Substitutions in an antibody Fv against a DUF3489 protein

The target is the DUF3489 domain-containing protein from Terricaulis silvestris.

Target sequence: MAKQTAKQRKTPPKSPSSKLDQIVTALRARKGATIGQLVTLTGWQAHSVRGAMSGALKKQRGFTITSTKSGSERVYKIEGAR

Starting Fv, with the heavy chain (HC) and light chain (LC) each numbered sequentially: VH: QVQLQESGPGLVKPSETLSLTCTVSGGSISSSTYYWGWIRQPPGKGLEWIGSIFHGVLTDYNPSLKSRVTISVDTSKNQFSLKMNSMTAADTAVYYCARLDQVDDDSGNYPYSIVIDYWGQGTLVTVSS VL: QSALTQPPSVSGAPGQRVAISCTGSSANNLGGEPVHWYQQLPRTAPKLLIYGNSNRPSGVPDRFSGSQSGTSASLVITGLQPEDEADYFCQSYDDSLDALVFGTGTKVTVL

Here is the predicted structure of the unmutated complex.
């Protein structure tokens, strides 16, 4: 984690919230992520990844998640940091 | 405190494959938020990002090098590695392993801004016949 | 044709102020991308000096400051000290190269 003066460090949890943090980090990357990459990243099934994006990330955390088709796969990204 | 240490050969013949390993101590390679990357610096010259890997799974490579670079993780040894094929004299450089982080900004800027917050000491790789 | 251009060198006497520019090419949008700065002391690895344009990590003296305006960023060193003699690199992201990019580097000499 990049350090700002006085900013508190985060400790990665070993719970479902650390899997959500992994998804957020991957979707905030410039290249985004496919569902397959998020499945491999989290160890969750695809429906759980999709549910996390629509529920925990979109509805609860307020992220805007967009997607574009790249070849045979759909790439998801978080648009805007708010 | 995280520390990074490169290891591998200092001399590589032209056309052969470079293989370097970075050992991470004071932190886990399986982080939920940090990336692990490689950067190089030809002697007396500037810095070039090679690529990074997130959580052992998601790789991102400099497009100028992508066709010959592979970054991978060995979680059991808390290490990550660089393989670079088809080495030439132009690849002679100091190679650094590094920890990369997304900037978390309460002002609403994108968290995707990537900074390198820890660097290894670097290892010189000379490509010579 | 580096993505980020810096002056090759700047110099100043102890106690003086020096500034280092980091300028994007016409294809690079620094206005939307934070800039980070690294100090590389002779024969050592780079070290993070400034991140997110203007933030100092713990342990970096307040005589180092950074800013960004338009397609240009600046690192300012006030009260220049002999130990500030080093190479300084800016770093950002270049959309056209699809890569993390570093500036060409600036050698600071303390007279």
């Amino acid at each position: 984690m990049a350090k700002q003066t006085a900013k508190q460090r985060k400790t990665p949890p070993k719970s479902p919230s650390s899997k959500l943090d992994q998804i957020v980090t991957a979707l905030r990357a410039r290249k985004g992520a496919t569902i397959g990459q998020l499945v491999t990243l989290t160890g969750w099934q695809a429906h759980s990844v999709r549910g996390a994006m629509s529920g925990a990330l979109k509805k609860q955390r307020g992220f805007t998640i967009t997607s574009t088709k790249s070849g045979s796969e759909r790439v998801y990204k978080i648009e805007g940091a708010r | 405190q995280v520390q990074l240490q490169e290891s591998g050969p200092g001399l590589v013949k032209p056309s052969e494959t470079l293989s370097l390993t970075c050992t991470v101590s004071g932190g886990s390679i399986s982080s939920s938020t940090y990336y692990w990357g490689w950067i190089r610096q030809p002697p007396g010259k500037g810095l070039e990002w090679i690529g990074s890997i997130f959580h052992g799974v998601l790789t991102d490579y400099n497009p100028s090098l992508k066709s010959r670079v592979t970054i991978s993780v060995d979680t059991s040894k808390n290490q990550f590695s660089l393989k670079m094929n088809s080495m030439t004299a132009a690849d002679t450089a100091v190679y650094y392993c590094a920890r990369l982080d997304q900037v978390d900004d309460d002002s609403g800027n994108y968290p995707y801004s990537i900074v390198i917050d820890y660097w290894g000491q670097g290892t010189l790789v000379t490509v010579s016949s | 044709q580096s993505a980020l251009t810096q002056p090759p060198s700047v110099s100043g006497a102890p106690g003086q102020r020096v500034a280092i520019s980091c300028t994007g090419s016409s294809a690079n949008n620094l206005g939307g991308e934070p800039v980070h700065w690294y100090q590389q002391l002779p024969r050592t690895a780079p070290k993070l000096l400034i991140y997110g344009n203007s933030n100092r990590p713990s342990g970096v003296p307040d005589r180092f400051s950074g800013s960004q305006s338009g397609t240009s960023a600046s690192l300012v060193i006030t009260g220049l000290q002999p130990e500030d003699e080093a190479d300084y690199f800016c770093q950002s992201y270049d959309d056209s190269l699809d890569a993390l990019v570093f500036g060409t580097g600036t050698k600071v000499t303390v007279l």

All structures and binding outcomes here come from computation, not from experiment.

1. In simulations of the complex, the variant with HC Y35F, LC G32D and LC P34Y binds more favorably than the starting design, our first reference. HC Tyr35 lies against target Thr25 and hydrogen bonds to its backbone; phenylalanine keeps the packing but lacks the hydroxyl for that bond. LC Asp32 uses its backbone to bond to target Arg82, while LC Tyr34, like the proline before it, has no lasting contact. The pose shifts, bringing HC Asn109 against target Arg82 and letting the HC Tyr112 backbone bond to target Arg30. No single substitution can take the credit, and all three pass into the new reference.

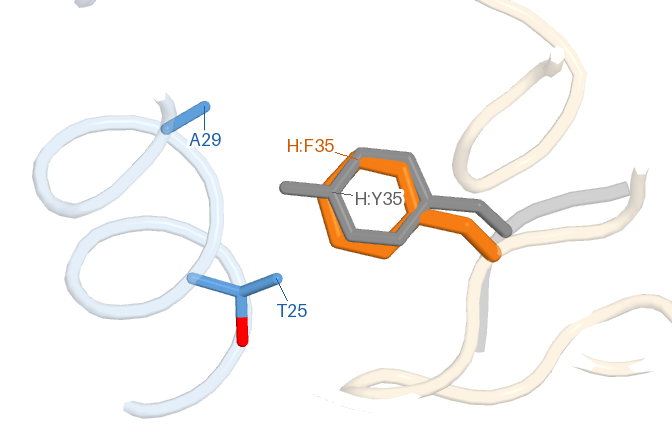
HC Y35F beside target Thr25 and Ala29, with the old side chain in gray, the new one in orange and target residues in blue. In every panel, a dashed line is a polar contact in that particular model; the text follows the consensus of the predictions, so the two can differ.

2. In this binder, HC S32E, L58Y and Y112N together are predicted to reduce binding sharply. In the reference, the HC Ser32 backbone bonds to target Thr25, HC Leu58 rests on target Ala26 and Gln37, and HC Tyr112 lies against target Arg28 and Arg30. Asparagine cannot supply a broad ring face, and tyrosine may crowd the leucine's site. These are only inferences, since the variant cannot be placed reliably on the target. The reference stands.

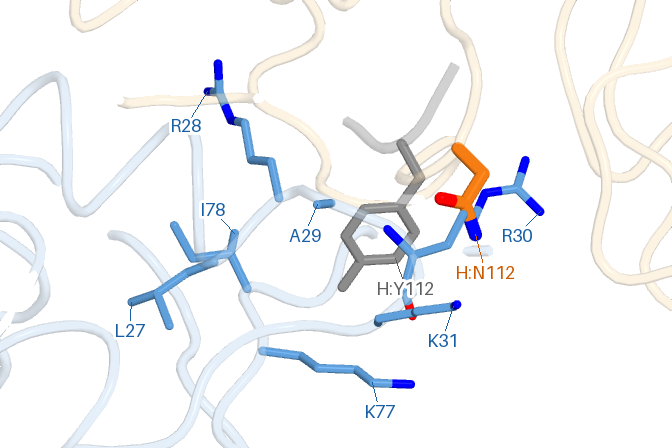
HC Y112N laid onto the reference pose, near target Arg28, Arg30 and Ile78.

3. Once HC D60G, HC Y110L and LC Y34F are made, the modelled interaction is severely undermined, and no dependable pose emerges. Glycine removes the salt bridge from HC Asp60 to target Lys31, leaves no side chain in its place and may loosen CDR-H2. The other two positions have less to lose directly: HC Tyr110 only grazes target Arg82, and LC Tyr34 has no stable partner. None of the three is kept.

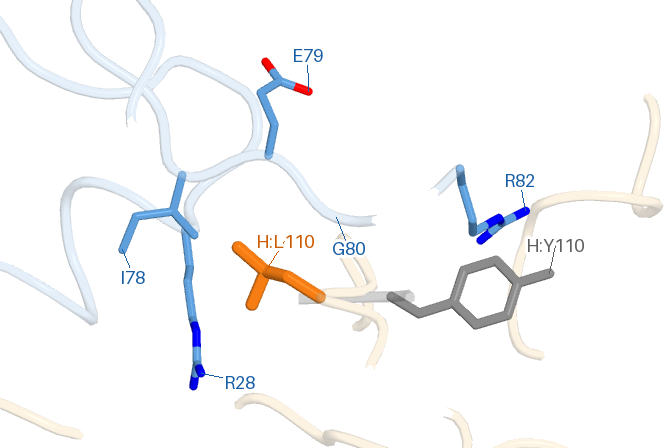
HC Y110L laid onto the reference pose, near target Glu79, Gly80 and Arg82.

4. Introduced into the binder, HC D60Y and LC D32K give a greatly improved predicted affinity. HC position 60 trades its salt bridge with target Lys31 for packing against target Ala29. LC position 32 loses its backbone bond to target Arg82, and HC Asn109 also leaves that residue as the pose shifts. The salt bridge is thus dispensable in this setting. A ring covering alanine's methyl group may be worth more than an exposed ion pair, although the two substitutions are not tested apart. This variant becomes the reference.

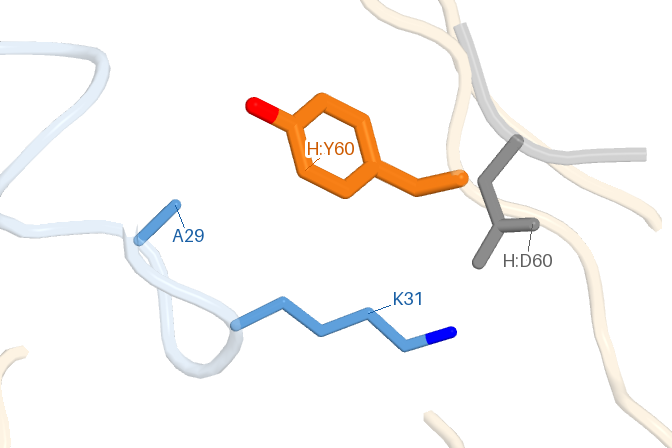
HC D60Y with target Ala29 and Lys31.

5. The computed effect of HC F54L with HC G108L is a large drop in target engagement. HC Phe54 spans target Gln22, Thr25 and Leu41, whereas the smaller leucine reaches target Thr25 and Ala26. HC position 108 merely brushes target Ala81 and Arg82 either way. In the shifted pose, HC Tyr34 and Asp101 pick up target Lys14, but HC Ser32 and Tyr112 lose hydrogen bonds. The phenyl ring plausibly helps seat the binder across the target's helices. We keep the reference.

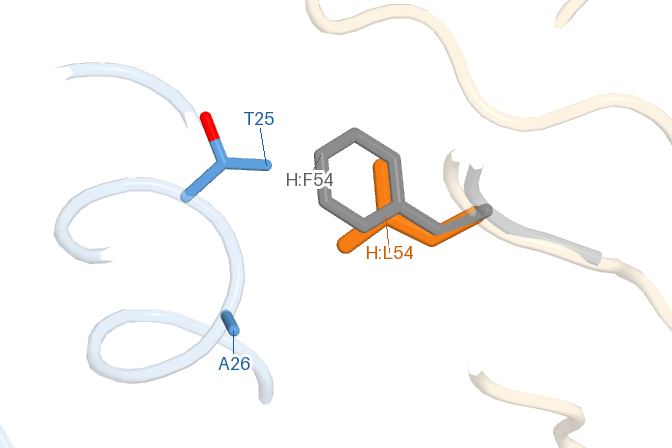
HC F54L with target Thr25 and Ala26, the old binder laid onto the new pose.

6. In simulations, the variant with HC D104E and G108E binds far less favorably than the reference, which stays. HC Asp104 forms a salt bridge with target Arg28. Glutamate keeps the charge but holds it farther out, which may spoil the geometry, and replacing HC Gly108 may restrict how CDR-H3 bends. Without a trustworthy pose for the variant, we cannot tell these explanations apart.

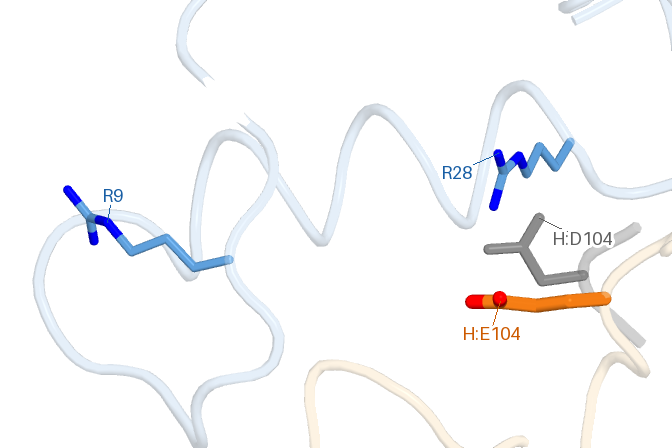
HC D104E with target Arg9 and Arg28.

7. In this binder, HC F54L with HC L58M is expected to reduce binding greatly. HC Phe54 and Leu58 together cover a helical surface that includes target Thr25, Ala26, Gln37 and Leu41. Both replacements are hydrophobic, yet the variant finds no convincing placement and is dropped. As in variant 5, shape may matter as much as hydrophobicity, though F54L again has a companion that could share the blame.

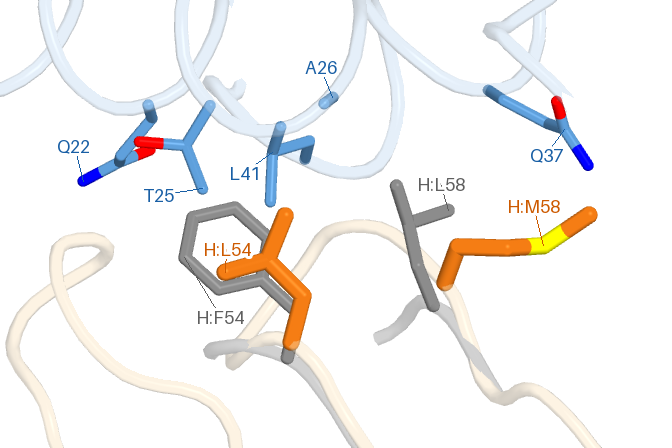
HC L58M and F54L laid onto the reference pose, with target Gln22, Thr25, Ala26, Gln37 and Leu41.

8. Once HC V57M and LC Y93S are made, the predicted interaction is much weaker. In the reference, HC Val57 sits against target Thr40 and Leu41, and LC Tyr93 against target Arg30. Methionine may be too long for the valine's place, while serine offers arginine little surface to lie on. The variant's own contacts are uncertain, and the reference is retained.

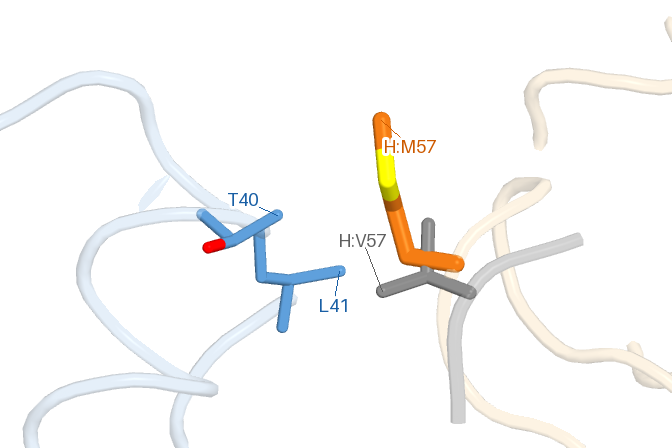
HC V57M with target Thr40 and Leu41.

9. Introduced together, HC T33D and LC E33W leave the computed affinity badly compromised. Tryptophan cannot reproduce the salt bridge from LC Glu33 to target Arg30. HC Thr33 lightly touches target Asp21 and Thr25, so an aspartate there could face a like charge. Both readings rest on the reference structure, because the variant has no well-defined pose. Neither substitution goes forward.

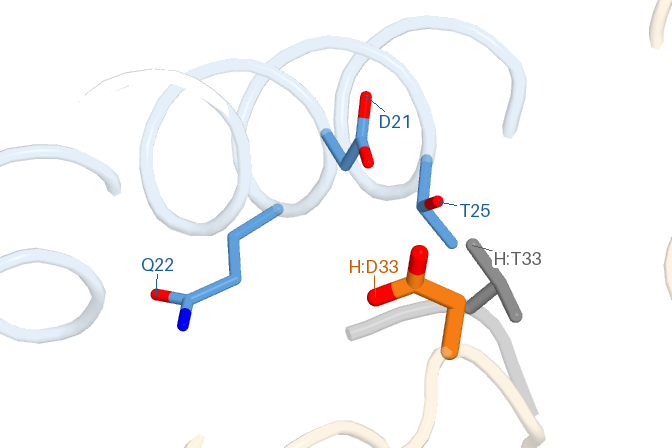
HC T33D laid onto the reference pose, with target Asp21, Gln22 and Thr25.

10. With HC Q102S, HC S113F and LC K32D, modelled target engagement falls far below that of the reference. HC Gln102 hydrogen bonds to the backbone of target Thr25 and fits against target Thr25 and Arg28, and serine is probably too short to do the same. HC Ser113 only skims target Arg30, and LC Lys32 has no persistent contact. The glutamine is therefore the natural suspect, but there is no reliable pose to confirm it. The reference is unchanged.

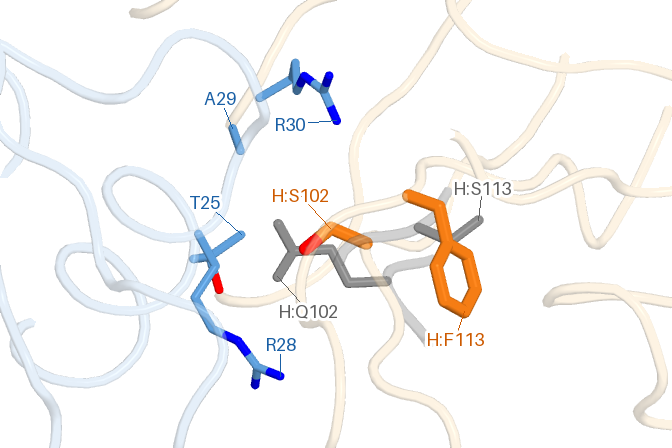
HC Q102S and S113F with target Thr25, Arg28, Ala29 and Arg30.

11. In simulations, the variant with HC P111S and S113F binds far more favorably than the reference. HC Pro111 lies against target Arg30, whereas the serine meets target Arg82, which HC Phe113 only grazes. Much of the change lies elsewhere. As the pose shifts, HC Phe35 gains target Ala29, and HC Tyr112 exchanges its backbone bond to target Arg30 for hydrogen bonds to the backbones of target Arg28 and Ile78. Removing proline's constraint may let CDR-H3 settle along the target's C-terminal tail. S113F also appears in variant 10, so it is no guarantee of a gain. Both substitutions enter the reference.

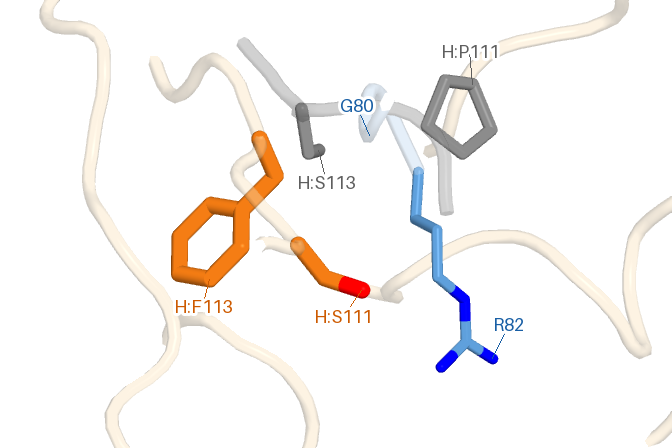
HC P111S and S113F with target Gly80 and Arg82, the old binder laid onto the new pose.

12. In this binder, HC Y112W with LC Y34Q strongly reduces predicted binding. Tryptophan still lies along the target's tail and bonds to the backbone of target Ile78, but it lacks the tyrosine's bonds to the backbones of target Arg28, Gly80 and Arg82. LC Tyr34 by now rests against target Arg82 and pairs with it backbone to backbone; glutamine does neither. HC Ser111 and LC Glu33 also lose their packing there, although HC Tyr110 gains target Phe63. Side-chain changes can thus cost backbone bonds, probably by moving the loops. The reference holds.

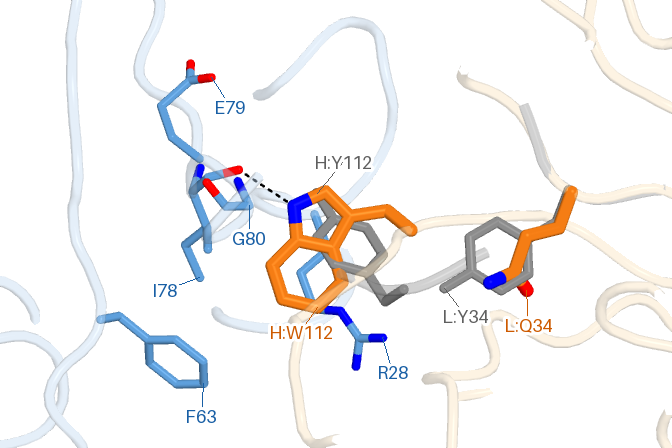
HC Y112W and LC Y34Q with target Arg28, Phe63 and Ile78 to Gly80, the old binder laid onto the new pose.

13. Once HC S31T and LC Y51T are made, the computed interaction is heavily undermined. Neither original residue has a lasting target contact. The variant adopts a different pose, in which the HC Thr31 backbone bonds to target Ser17, and these local contacts do not explain the loss. LC Tyr51 is a framework residue and might support the binding loops indirectly. The variant is set aside.

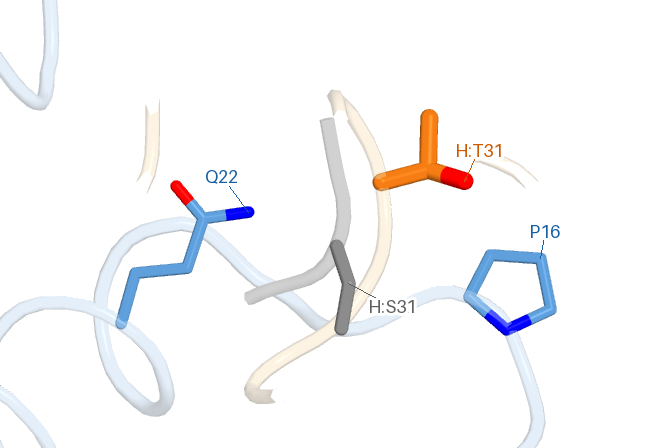
HC S31T with target Pro16 and Gln22, the old binder laid onto the new pose.

14. Introduced into the binder, HC S31P, HC S111F and LC Y93D give a far lower expected affinity. HC position 31 stays out of contact. HC Phe111 gives up the serine's packing against target Arg82 and scarcely reaches target Ala81. LC Asp93 replaces ring packing against target Arg30 with a salt bridge, but the binder as a whole sits differently. An attractive new ion pair need not improve an interface, and the reference remains.

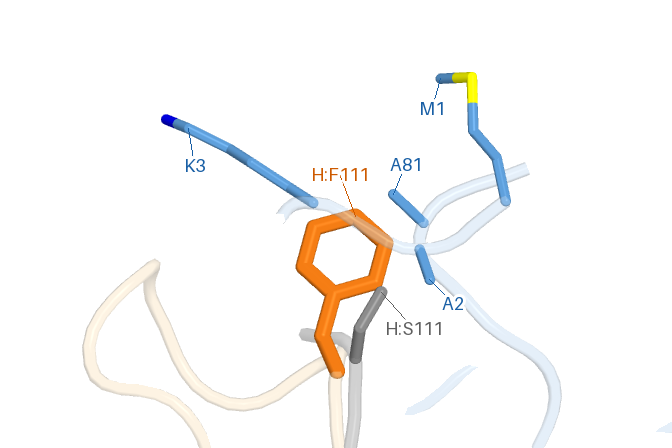
HC S111F with target Met1, Ala2, Lys3 and Ala81, the old binder laid onto the new pose.

15. The predicted effect of HC Q102Y with HC Y110D is much poorer target engagement, with no settled pose. Tyrosine may be too bulky to reproduce the bond from HC Gln102 to the backbone of target Thr25. HC Tyr110 brushes target Glu79 and Gly80, so aspartate could also introduce charge repulsion. Neither substitution is adopted.

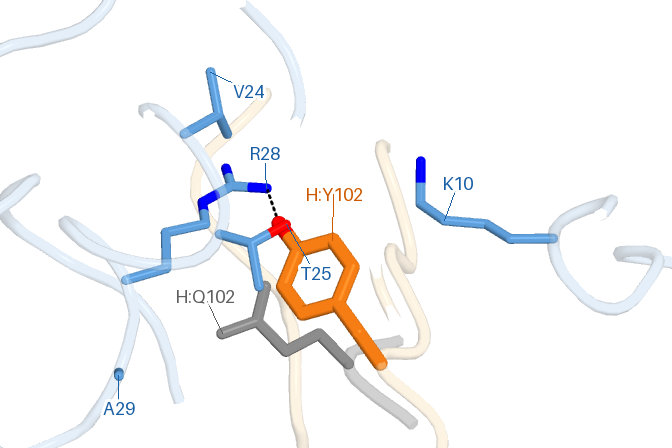
HC Q102Y with target Lys10, Val24, Thr25, Arg28 and Ala29.

16. In simulations, the variant with HC S30Q, HC Q102D and LC S58I binds much less favorably than the reference. Neither serine has a regular target partner, which points toward HC Gln102. Aspartate might seem suited to nearby target Arg28, but it is shorter than glutamine and lacks the amide's hydrogen bond donor. Serine, tyrosine and aspartate may all miss the same combination of reach and bonding, though none is tested alone. The variant has no dependable pose and is not kept.

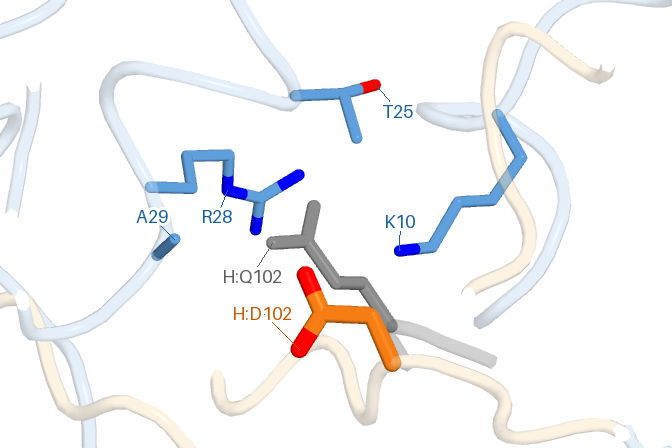
HC Q102D laid onto the reference pose, with target Lys10, Thr25, Arg28 and Ala29.

The best design overall is variant 11, which is predicted to bind far better than the start. Relative to the starting Fv, it carries HC Y35F, D60Y, P111S and S113F, with LC G32K and P34Y.

Final sequence: VH: QVQLQESGPGLVKPSETLSLTCTVSGGSISSSTYFWGWIRQPPGKGLEWIGSIFHGVLTYYNPSLKSRVTISVDTSKNQFSLKMNSMTAADTAVYYCARLDQVDDDSGNYSYFIVIDYWGQGTLVTVSS VL: QSALTQPPSVSGAPGQRVAISCTGSSANNLGKEYVHWYQQLPRTAPKLLIYGNSNRPSGVPDRFSGSQSGTSASLVITGLQPEDEADYFCQSYDDSLDALVFGTGTKVTVL

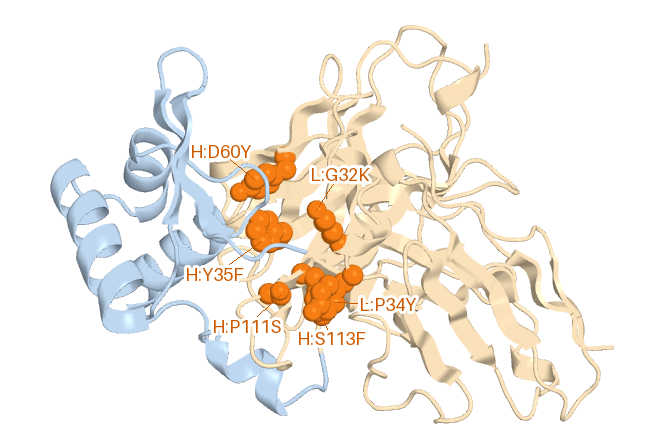
The whole final complex, with the target in pale blue, the binder in pale orange and side chains that differ from the start as orange spheres.

What does this target want from a binder? On its helices and the adjoining loop, the predictions favor closely fitted aromatic and aliphatic side chains. HC Phe35 and Tyr60 cover target Ala29, while HC Phe54, His55, Val57 and Leu58 cover the surface formed by target Gln22, Thr25, Ala26, Gln37, Thr40 and Leu41. Target Thr25 also takes hydrogen bonds from the HC Ser32 backbone and the HC Gln102 amide. The basic patch is met by acids: HC Asp104 pairs with target Arg28, LC Glu33 with target Arg30, and LC Asp98 with target Lys31. LC Tyr93 adds a ring against target Arg30.

Along the target's C-terminal tail, the predictions favor HC Tyr112, flanked by Ser111 and Phe113, with LC Lys32 and Tyr34 offering backbone bonds to target Arg82. They disfavor variants that replace HC Gln102, resize the rings at HC 54, HC 112 or LC 93, or disturb the acids facing target Arg28 and Arg30, even by substitutions that look conservative. Because every variant changes several residues, these preferences apply most firmly to the combinations, and the role of each single position remains an inference.